The target was an RNF185-like E3 ubiquitin-protein ligase from Rhipicephalus, and the sequence used may represent one domain of it.

Target sequence: MNRTDYDTAFSCPVCLGPSQNMVFGMCQHFVCASCLYEPVDESLKAALQCCPICKAKNAFPLYCPDIPDTTKQLMNIAGVVKCPRKRCGEEMWTWEEKEHEKVAENFNGVTVVF

The binding site comprised target M1 and N2 at the start of the chain, the helical residues R3, Y6, A9 and F10, the strand residues F24, Q28 and F30, and a second helical stretch from T70 to A78. The binder was a 78-residue minibinder that faced this site with its second and third helices and the loop between them.

Starting design: SREMLKARVERMIAELEEIKARQPVSKDFAYKLESVKRLVEEATDEELSPGALRMILVLLEYIKMMHEEYQKILKANQ

Predicted complex (target, then binder):
């Protein structure tokens, strides 16, 4: 197994990014909660009424579930971390922390100029 | 099946424990192996779904692969 296979195995198939908040469907495939659910009312997005991998109907809960601690722990062991800054909370791979730290230090309410 | 996947997870954990008992291992290897063991021991059967067990197997294979790289580094430094 190589690094690309590993990253693929632990990435959301919709956004291709890391998350500790993975939701498993009845089909046993997973998608991150932010890809599955509307931000305001946490209802299942219309585009995800079927699993994006196997097309199983009604694979995911109609509302965002509580994510089990075991799921979060597994993703953490795999190398997914969350920014400790409460107003940020961005999820990233452990090897991305250094670059994220530089951007996060440029702070709440401050426009970053490139 | 779920039971077959769990048996594979347990066998692979045992293999990695044997490596740890007989070889120098990295701190990351020891941390990840112990963390997976506790997760598997403490999780409910519902939390250890077939999907979760497949992910655990991938993680355990990765830990083994990283150990093989660690051994190469140790030999190069001898």
């Amino acid at each position: 197994m190589n690094r690309t296979d590993y990253d693929t195995a632990f990435s959301c198939p919709v956004c291709l990014g890391p998350s500790q908040n993975m939701v498993f469907g009845m089909c046993q495939h997973f998608v991150c909660a932010s890809c599955l659910y509307e931000p305001v009312d946490e209802s299942l997005k219309a585009a995800l009424q079927c699993c994006p991998i196997c097309k199983a109907k009604n694979a995911f809960p109609l509302y965002c579930p509580d994510i089990p601690d075991t799921t979060k722990q597994l993703m953490n062991i795999a190398g997914v971390v969350k920014c400790p800054r409460k107003r940020c909370g961005e999820e990233m791979w452990t090897w991305e922390e250094k670059e994220h730290e530089k951007v996060a230090e440029n702070f709440n309410g401050v426009t970053v100029v490139f | 099946s779920r039971e077959m996947l769990k048996a594979r997870v347990e066998r692979m954990i045992a293999e990695l424990e044997e490596i740890k008992a007989r070889q120098p291992v990295s701190k990351d290897f020891a941390y990840k192996l112990e963390s997976v063991k506790r997760l598997v021991e403490e999780a409910t059967d519902e939390e250890l779904s077939p999907g979760a067990l497949r992910m655990i197997l991938v993680l355990l294979e990765y830990i083994k692969m990283m150990h093989e790289e660690y051994q190469k580094i140790l030999k190069a430094n001898q």

All structures and changes in binding described here were predicted, and none was measured. Each trial made one replacement in the binder and was compared with the best design so far, initially the starting design.

Trial 1 made the replacement S35Q in the binder's second helix, where serine lay against target I77. The variant ranked about the same and was not kept. Glutamine touched the same isoleucine, so its extra length brought no new partner.

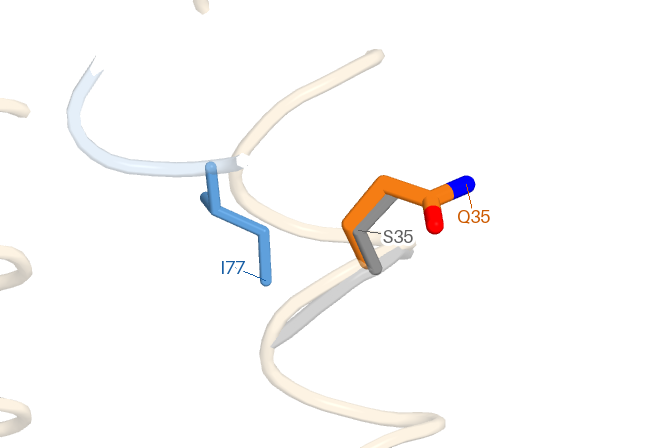
S35Q beside target I77, with the old side chain in gray, the new one in orange and target residues in blue. Only one of the repeated predictions is pictured each time, with dashes for its possible hydrogen bonds; the text counts only contacts that most of the models share.

Trial 2 tested S49T at a loop serine that formed a hydrogen bond to target Q28. Predicted binding was essentially unchanged, and serine stayed. Threonine only grazed Q28, which suggested that this hydrogen bond contributed little.

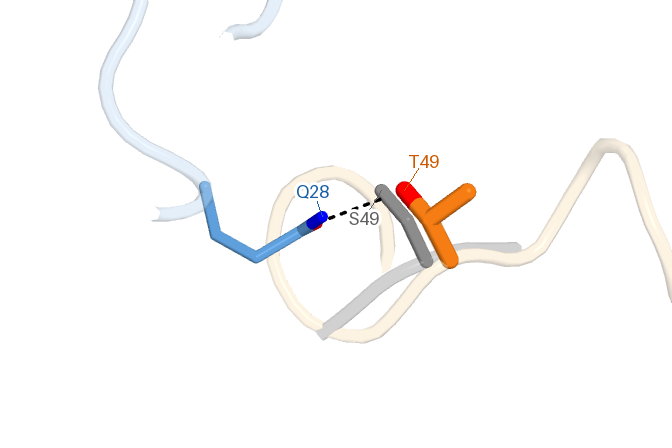
S49T, shown with target Q28.

In trial 3, E61V replaced a third-helix glutamate that had only marginal contact with target M1. The two designs came out level in the prediction, and glutamate was retained. Valine made no stable contact with the target, but there had been little to lose.

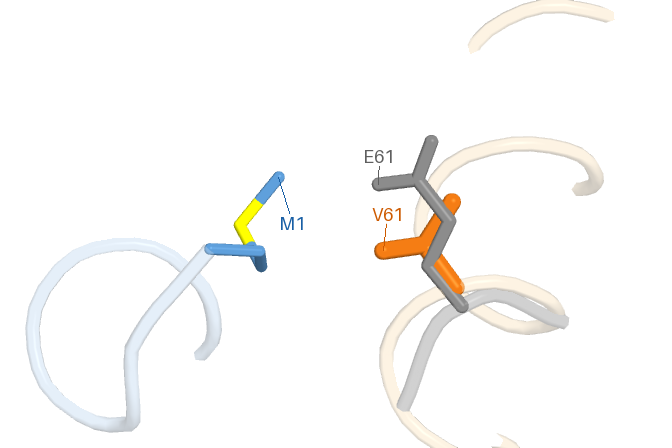
Replacement E61V and target M1.

Trial 4, E47Q, removed the charge from a loop residue resting against target T70. It ranked much like the starting design and was set aside. Glutamine kept the T70 contact, so the charge appeared unnecessary. The hydrogen bond from binder S49 to target Q28 disappeared, again without evident cost.

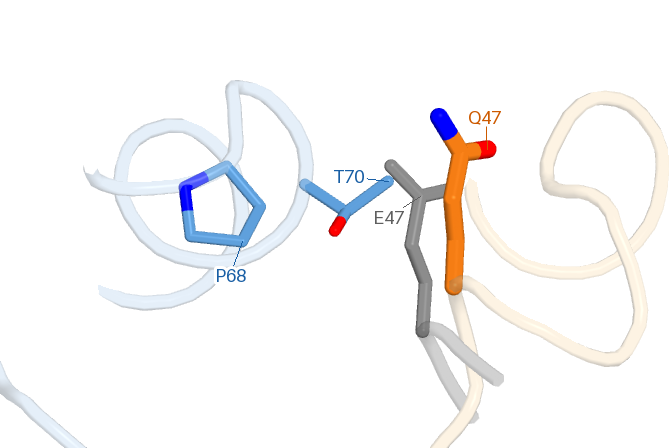
E47Q with target P68 and T70.

Trial 5 introduced Y62R in the third helix, where tyrosine contacted target M1, R3 and Y6. No clear change in binding was predicted, and tyrosine remained. Arginine touched only Y6, and binder K32 lost its hydrogen bond to the backbone of target I77. The contacts did not explain why these losses were tolerated.

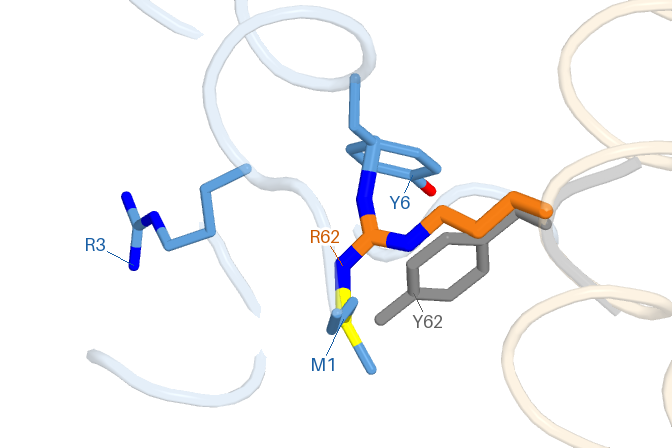
Y62R among target M1, R3 and Y6.

Trial 6 applied E61A to the glutamate that brushed target M1. The variant ranked on a par with the starting design and was not adopted. Like valine, alanine had no lasting target contact, consistent with a peripheral role for this position.

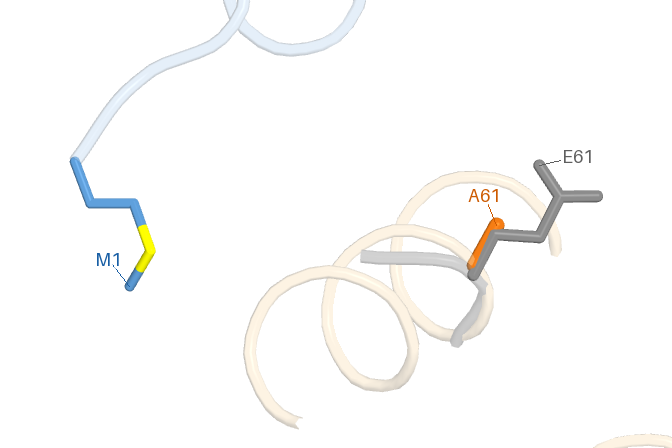
E61A, drawn with target M1.

Trial 7 made the replacement A52I in the third helix, where alanine only just reached target F24 and L74. It was predicted to boost binding and became the best design so far. Isoleucine sat firmly against both residues. Elsewhere, binder L39 gained contact with target T70, while binder V36 lost contact with target I77. The larger, branched side chain probably filled a hydrophobic space that alanine's methyl group had left partly empty.

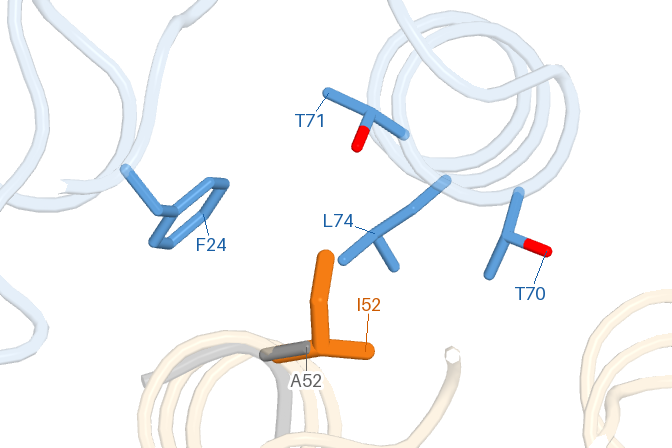
A52I with target F24, T70, T71 and L74.

Trial 8 added L59F to the A52I design, replacing a third-helix leucine that lay against target Y6 and I77. The variant ranked worse, and leucine was kept. Phenylalanine retained both partners and reached target A78, but binder K32 lost both its side-chain contact with target I77 and its hydrogen bond to that residue's backbone. The rigid ring may have been too bulky for the space, disturbing the neighbouring helix's fit around I77.

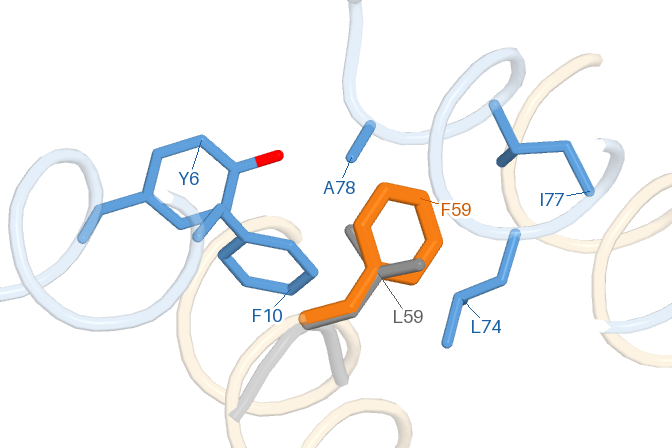
L59F amid target Y6, F10, L74, I77 and A78.

In trial 9, M55E replaced a third-helix methionine surrounded by target F10, F24, F30, L74 and M75. The prediction showed no clear difference, and the replacement was not carried forward. Glutamate still touched the three phenylalanines but lost L74 and M75. A charge in such nonpolar surroundings would normally be costly, and the contacts did not account for its acceptance.

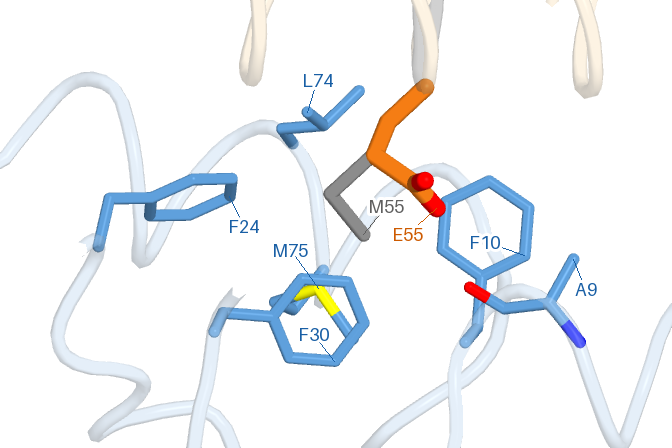
M55E with target A9, F10, F24, F30, L74 and M75.

Trial 10 tested E47T at the loop glutamate, which in the model of the A52I design both touched target T70 and formed a hydrogen bond to it. The variant ranked about equally, so glutamate stayed. Threonine preserved both interactions, and binder I52 gained contact with target T71. A short, neutral polar side chain seemed able to do the same job.

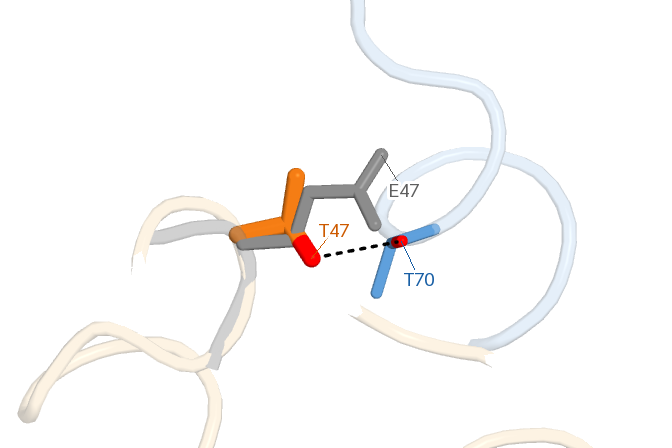
E47T next to target T70.

Trial 11 introduced M65D farther along the third helix, where methionine rested against target M1 and N2. It came out ahead in the prediction, making A52I+M65D the best design so far. Aspartate formed a hydrogen bond to the backbone of target M1. Binder L59 also gained contact with target A78 and binder Y62 with target N2, while binder M55 lost target M75. A carboxylate probably suited the polar start of the target chain better than a nonpolar side chain did, since it could accept a backbone hydrogen bond and might be attracted to the free amino terminus.

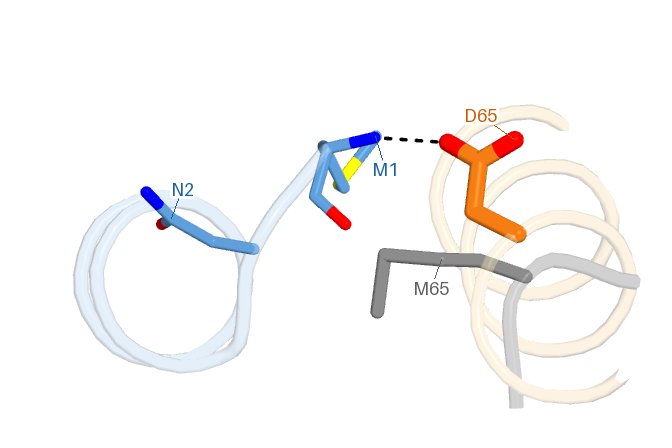
M65D with target M1 and N2.

Trial 12, D65F, exchanged the aspartate bonded to the backbone of target M1 for an aromatic residue. This was predicted to diminish binding, and aspartate was retained. Phenylalanine lay against target M1 and N2, as methionine had, with no hydrogen bond. The contacts of binder L59 with target A78 and binder Y62 with target N2 disappeared, although binder V36 regained target I77. Together, the three residues examined here suggested that a polar interaction mattered more than hydrophobic bulk.

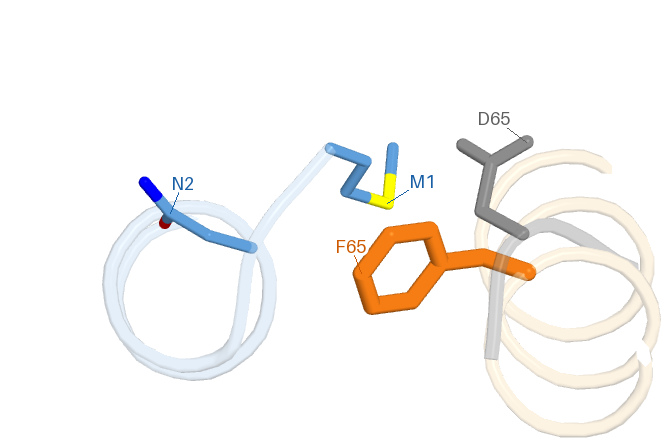
D65F with target M1 and N2.

Trial 13 applied S35M to the second-helix serine adjoining target I77. It came out level with the best design so far and was not kept. Methionine touched I77, and binder I52 picked up target T71. Neither a longer polar side chain nor a longer nonpolar one had helped at position 35, perhaps because neither reached beyond I77.

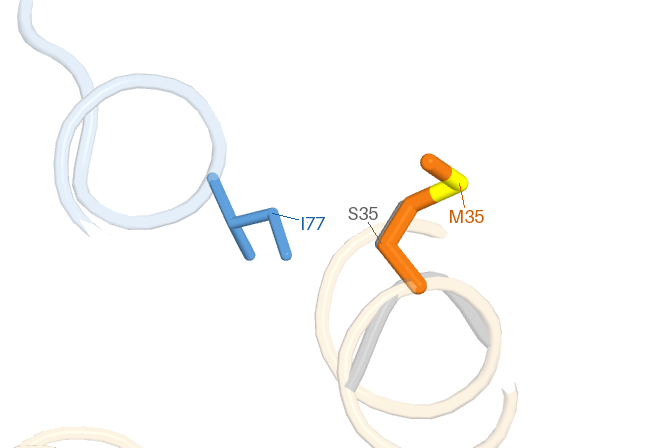
Replacement S35M and target I77.

In trial 14, P50Y replaced the proline at the start of the third helix, which contacted target Q28. The ranking hardly moved, and proline remained. Tyrosine met the same glutamine, and binder M55 gained contact with target A9. The large ring found no additional partner, which may explain the lack of effect.

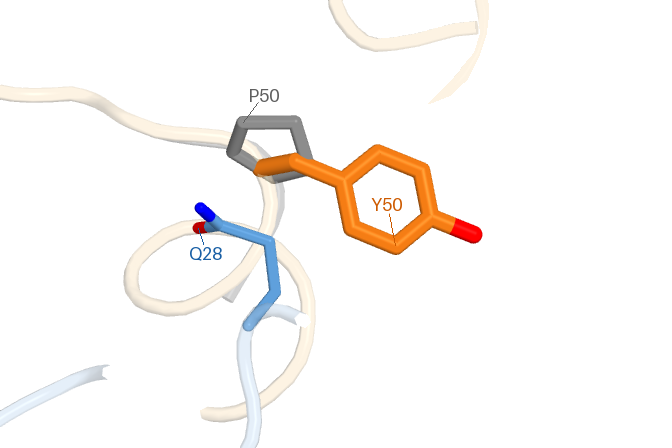
P50Y beside target Q28.

Trial 15 made the replacement A43Y at a loop alanine that skimmed target T70. Binding was predicted to stay about the same, and alanine was kept. Tyrosine contacted target D69, T70 and Q73 and formed a hydrogen bond to Q73, while binder I52 gained target T71 and binder M55 gained target A9. However, binder L39 and E47 both lost target T70, and binder I56 lost target L74. The new interactions appeared to be offset by those given up.

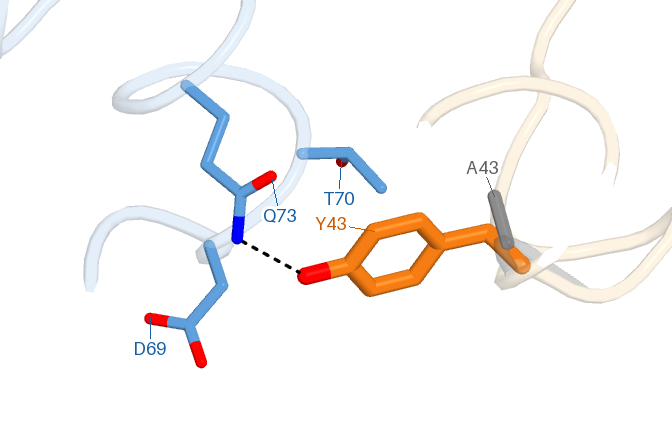
A43Y with target D69, T70 and Q73.

Trial 16 tested K32R in the second helix, where lysine touched target I77 and A78 and donated a hydrogen bond to the I77 backbone. The variant came out behind in the prediction, so lysine stayed. Arginine still touched I77 but no longer A78, and its hydrogen bond went to target Y6 instead. Binder L59 lost target A78 and binder Y62 lost target N2, while binder V36 gained target I77. Because the charge was unchanged, the larger, flat guanidinium group probably fitted this end of the target helix less well. The backbone hydrogen bond alone was an incomplete explanation, since Y62R had lost it without a clear penalty.

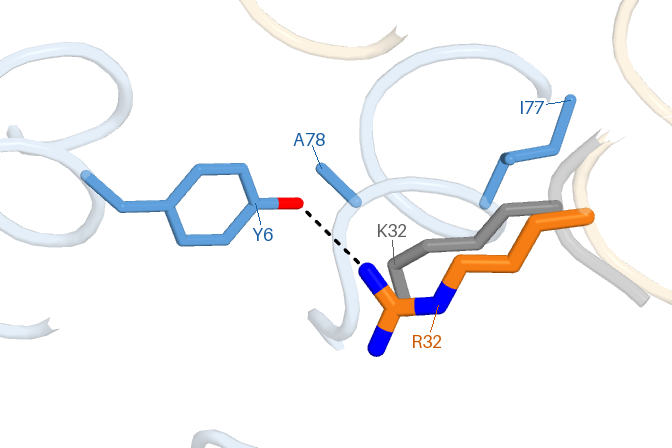
K32R with target Y6, I77 and A78.

Trial 17 introduced M66L at a third-helix methionine that made glancing contact with target M1. The two designs ranked alike, and methionine was retained. Leucine had no persistent target contact, and binder L39 lost target I77. Position 66 seemed too peripheral for this conservative exchange to matter.

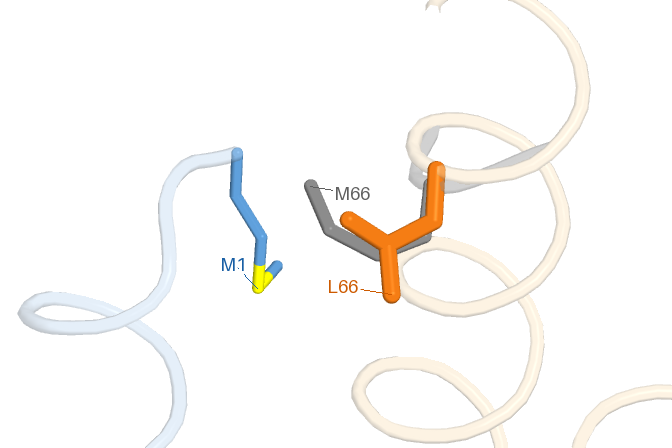
M66L, shown with target M1.

In trial 18, I52Q replaced the isoleucine seated against target F24 and L74. It ranked worse, and isoleucine was kept. Glutamine retained F24 and formed hydrogen bonds to target T70 and T71, but lost L74. The backbone of binder E47 gained a hydrogen bond to target T70 and binder M55 regained target M75, whereas binder L59 lost target Y6 and binder Y62 lost target N2. The added hydrogen bonds apparently did not make up for the lost nonpolar contacts, in keeping with the earlier advantage of isoleucine over alanine.

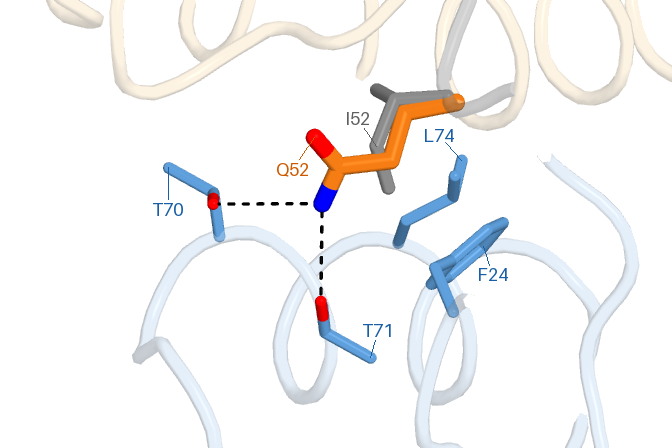
I52Q with target F24, T70, T71 and L74.

Trial 19 applied P50V to the proline adjoining target Q28. Predicted binding showed no clear shift, and the replacement was not adopted. Valine kept the Q28 contact, as tyrosine had. Because binder G51 bonded to Q28 through its backbone, this part of the interface may have depended little on the side chain at position 50.

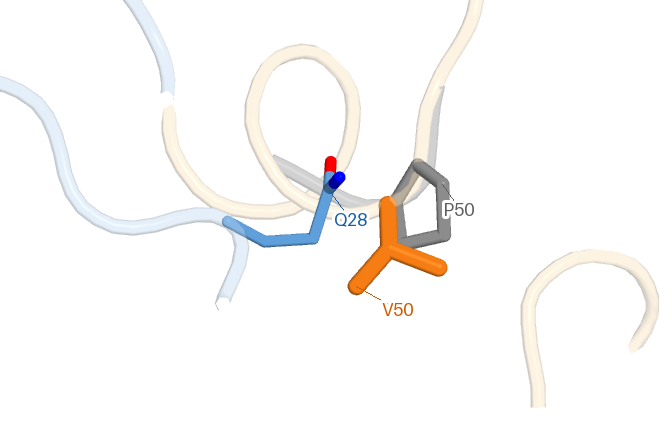
P50V beside target Q28.

The best design overall was A52I+M65D. It ranked far better than the starting design, and its interface was predicted with confidence.

Final design: SREMLKARVERMIAELEEIKARQPVSKDFAYKLESVKRLVEEATDEELSPGILRMILVLLEYIKDMHEEYQKILKANQ

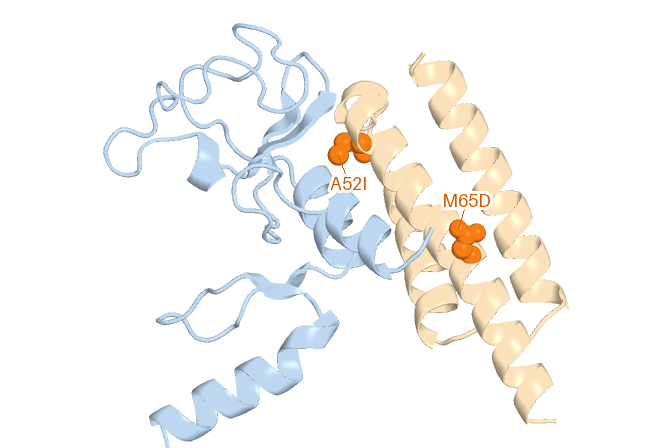
The final complex, with the target in pale blue, the binder in pale orange and the side chains that differ from the start as orange spheres.

Overall, the predictions favored a binder whose third helix laid nonpolar side chains across the site, with specific polar contacts toward its edges. Binder position 52 was best served by a branched hydrophobic residue, isoleucine, against target F24 and L74. Position 65 favored aspartate, able to hydrogen-bond to the backbone of target M1, although that preference might not hold if the chain extends farther in the full protein. Position 59 favored leucine against target Y6, F10, I77 and A78, and position 32 favored lysine at target I77 and A78. Binder L39, I56 and V58 and the G51 backbone also contributed contacts but were not varied. Positions 55 and 62 made broad contacts yet each tolerated the one charged replacement tried, and positions 35, 43, 47, 49, 50, 61 and 66 showed no clear preference among the residues tested. The predictions argued against a small or polar residue at 52, a large nonpolar residue at 65, phenylalanine at 59 and arginine at 32. Added bulk or hydrogen bonds brought no predicted advantage when they came at the expense of existing contacts.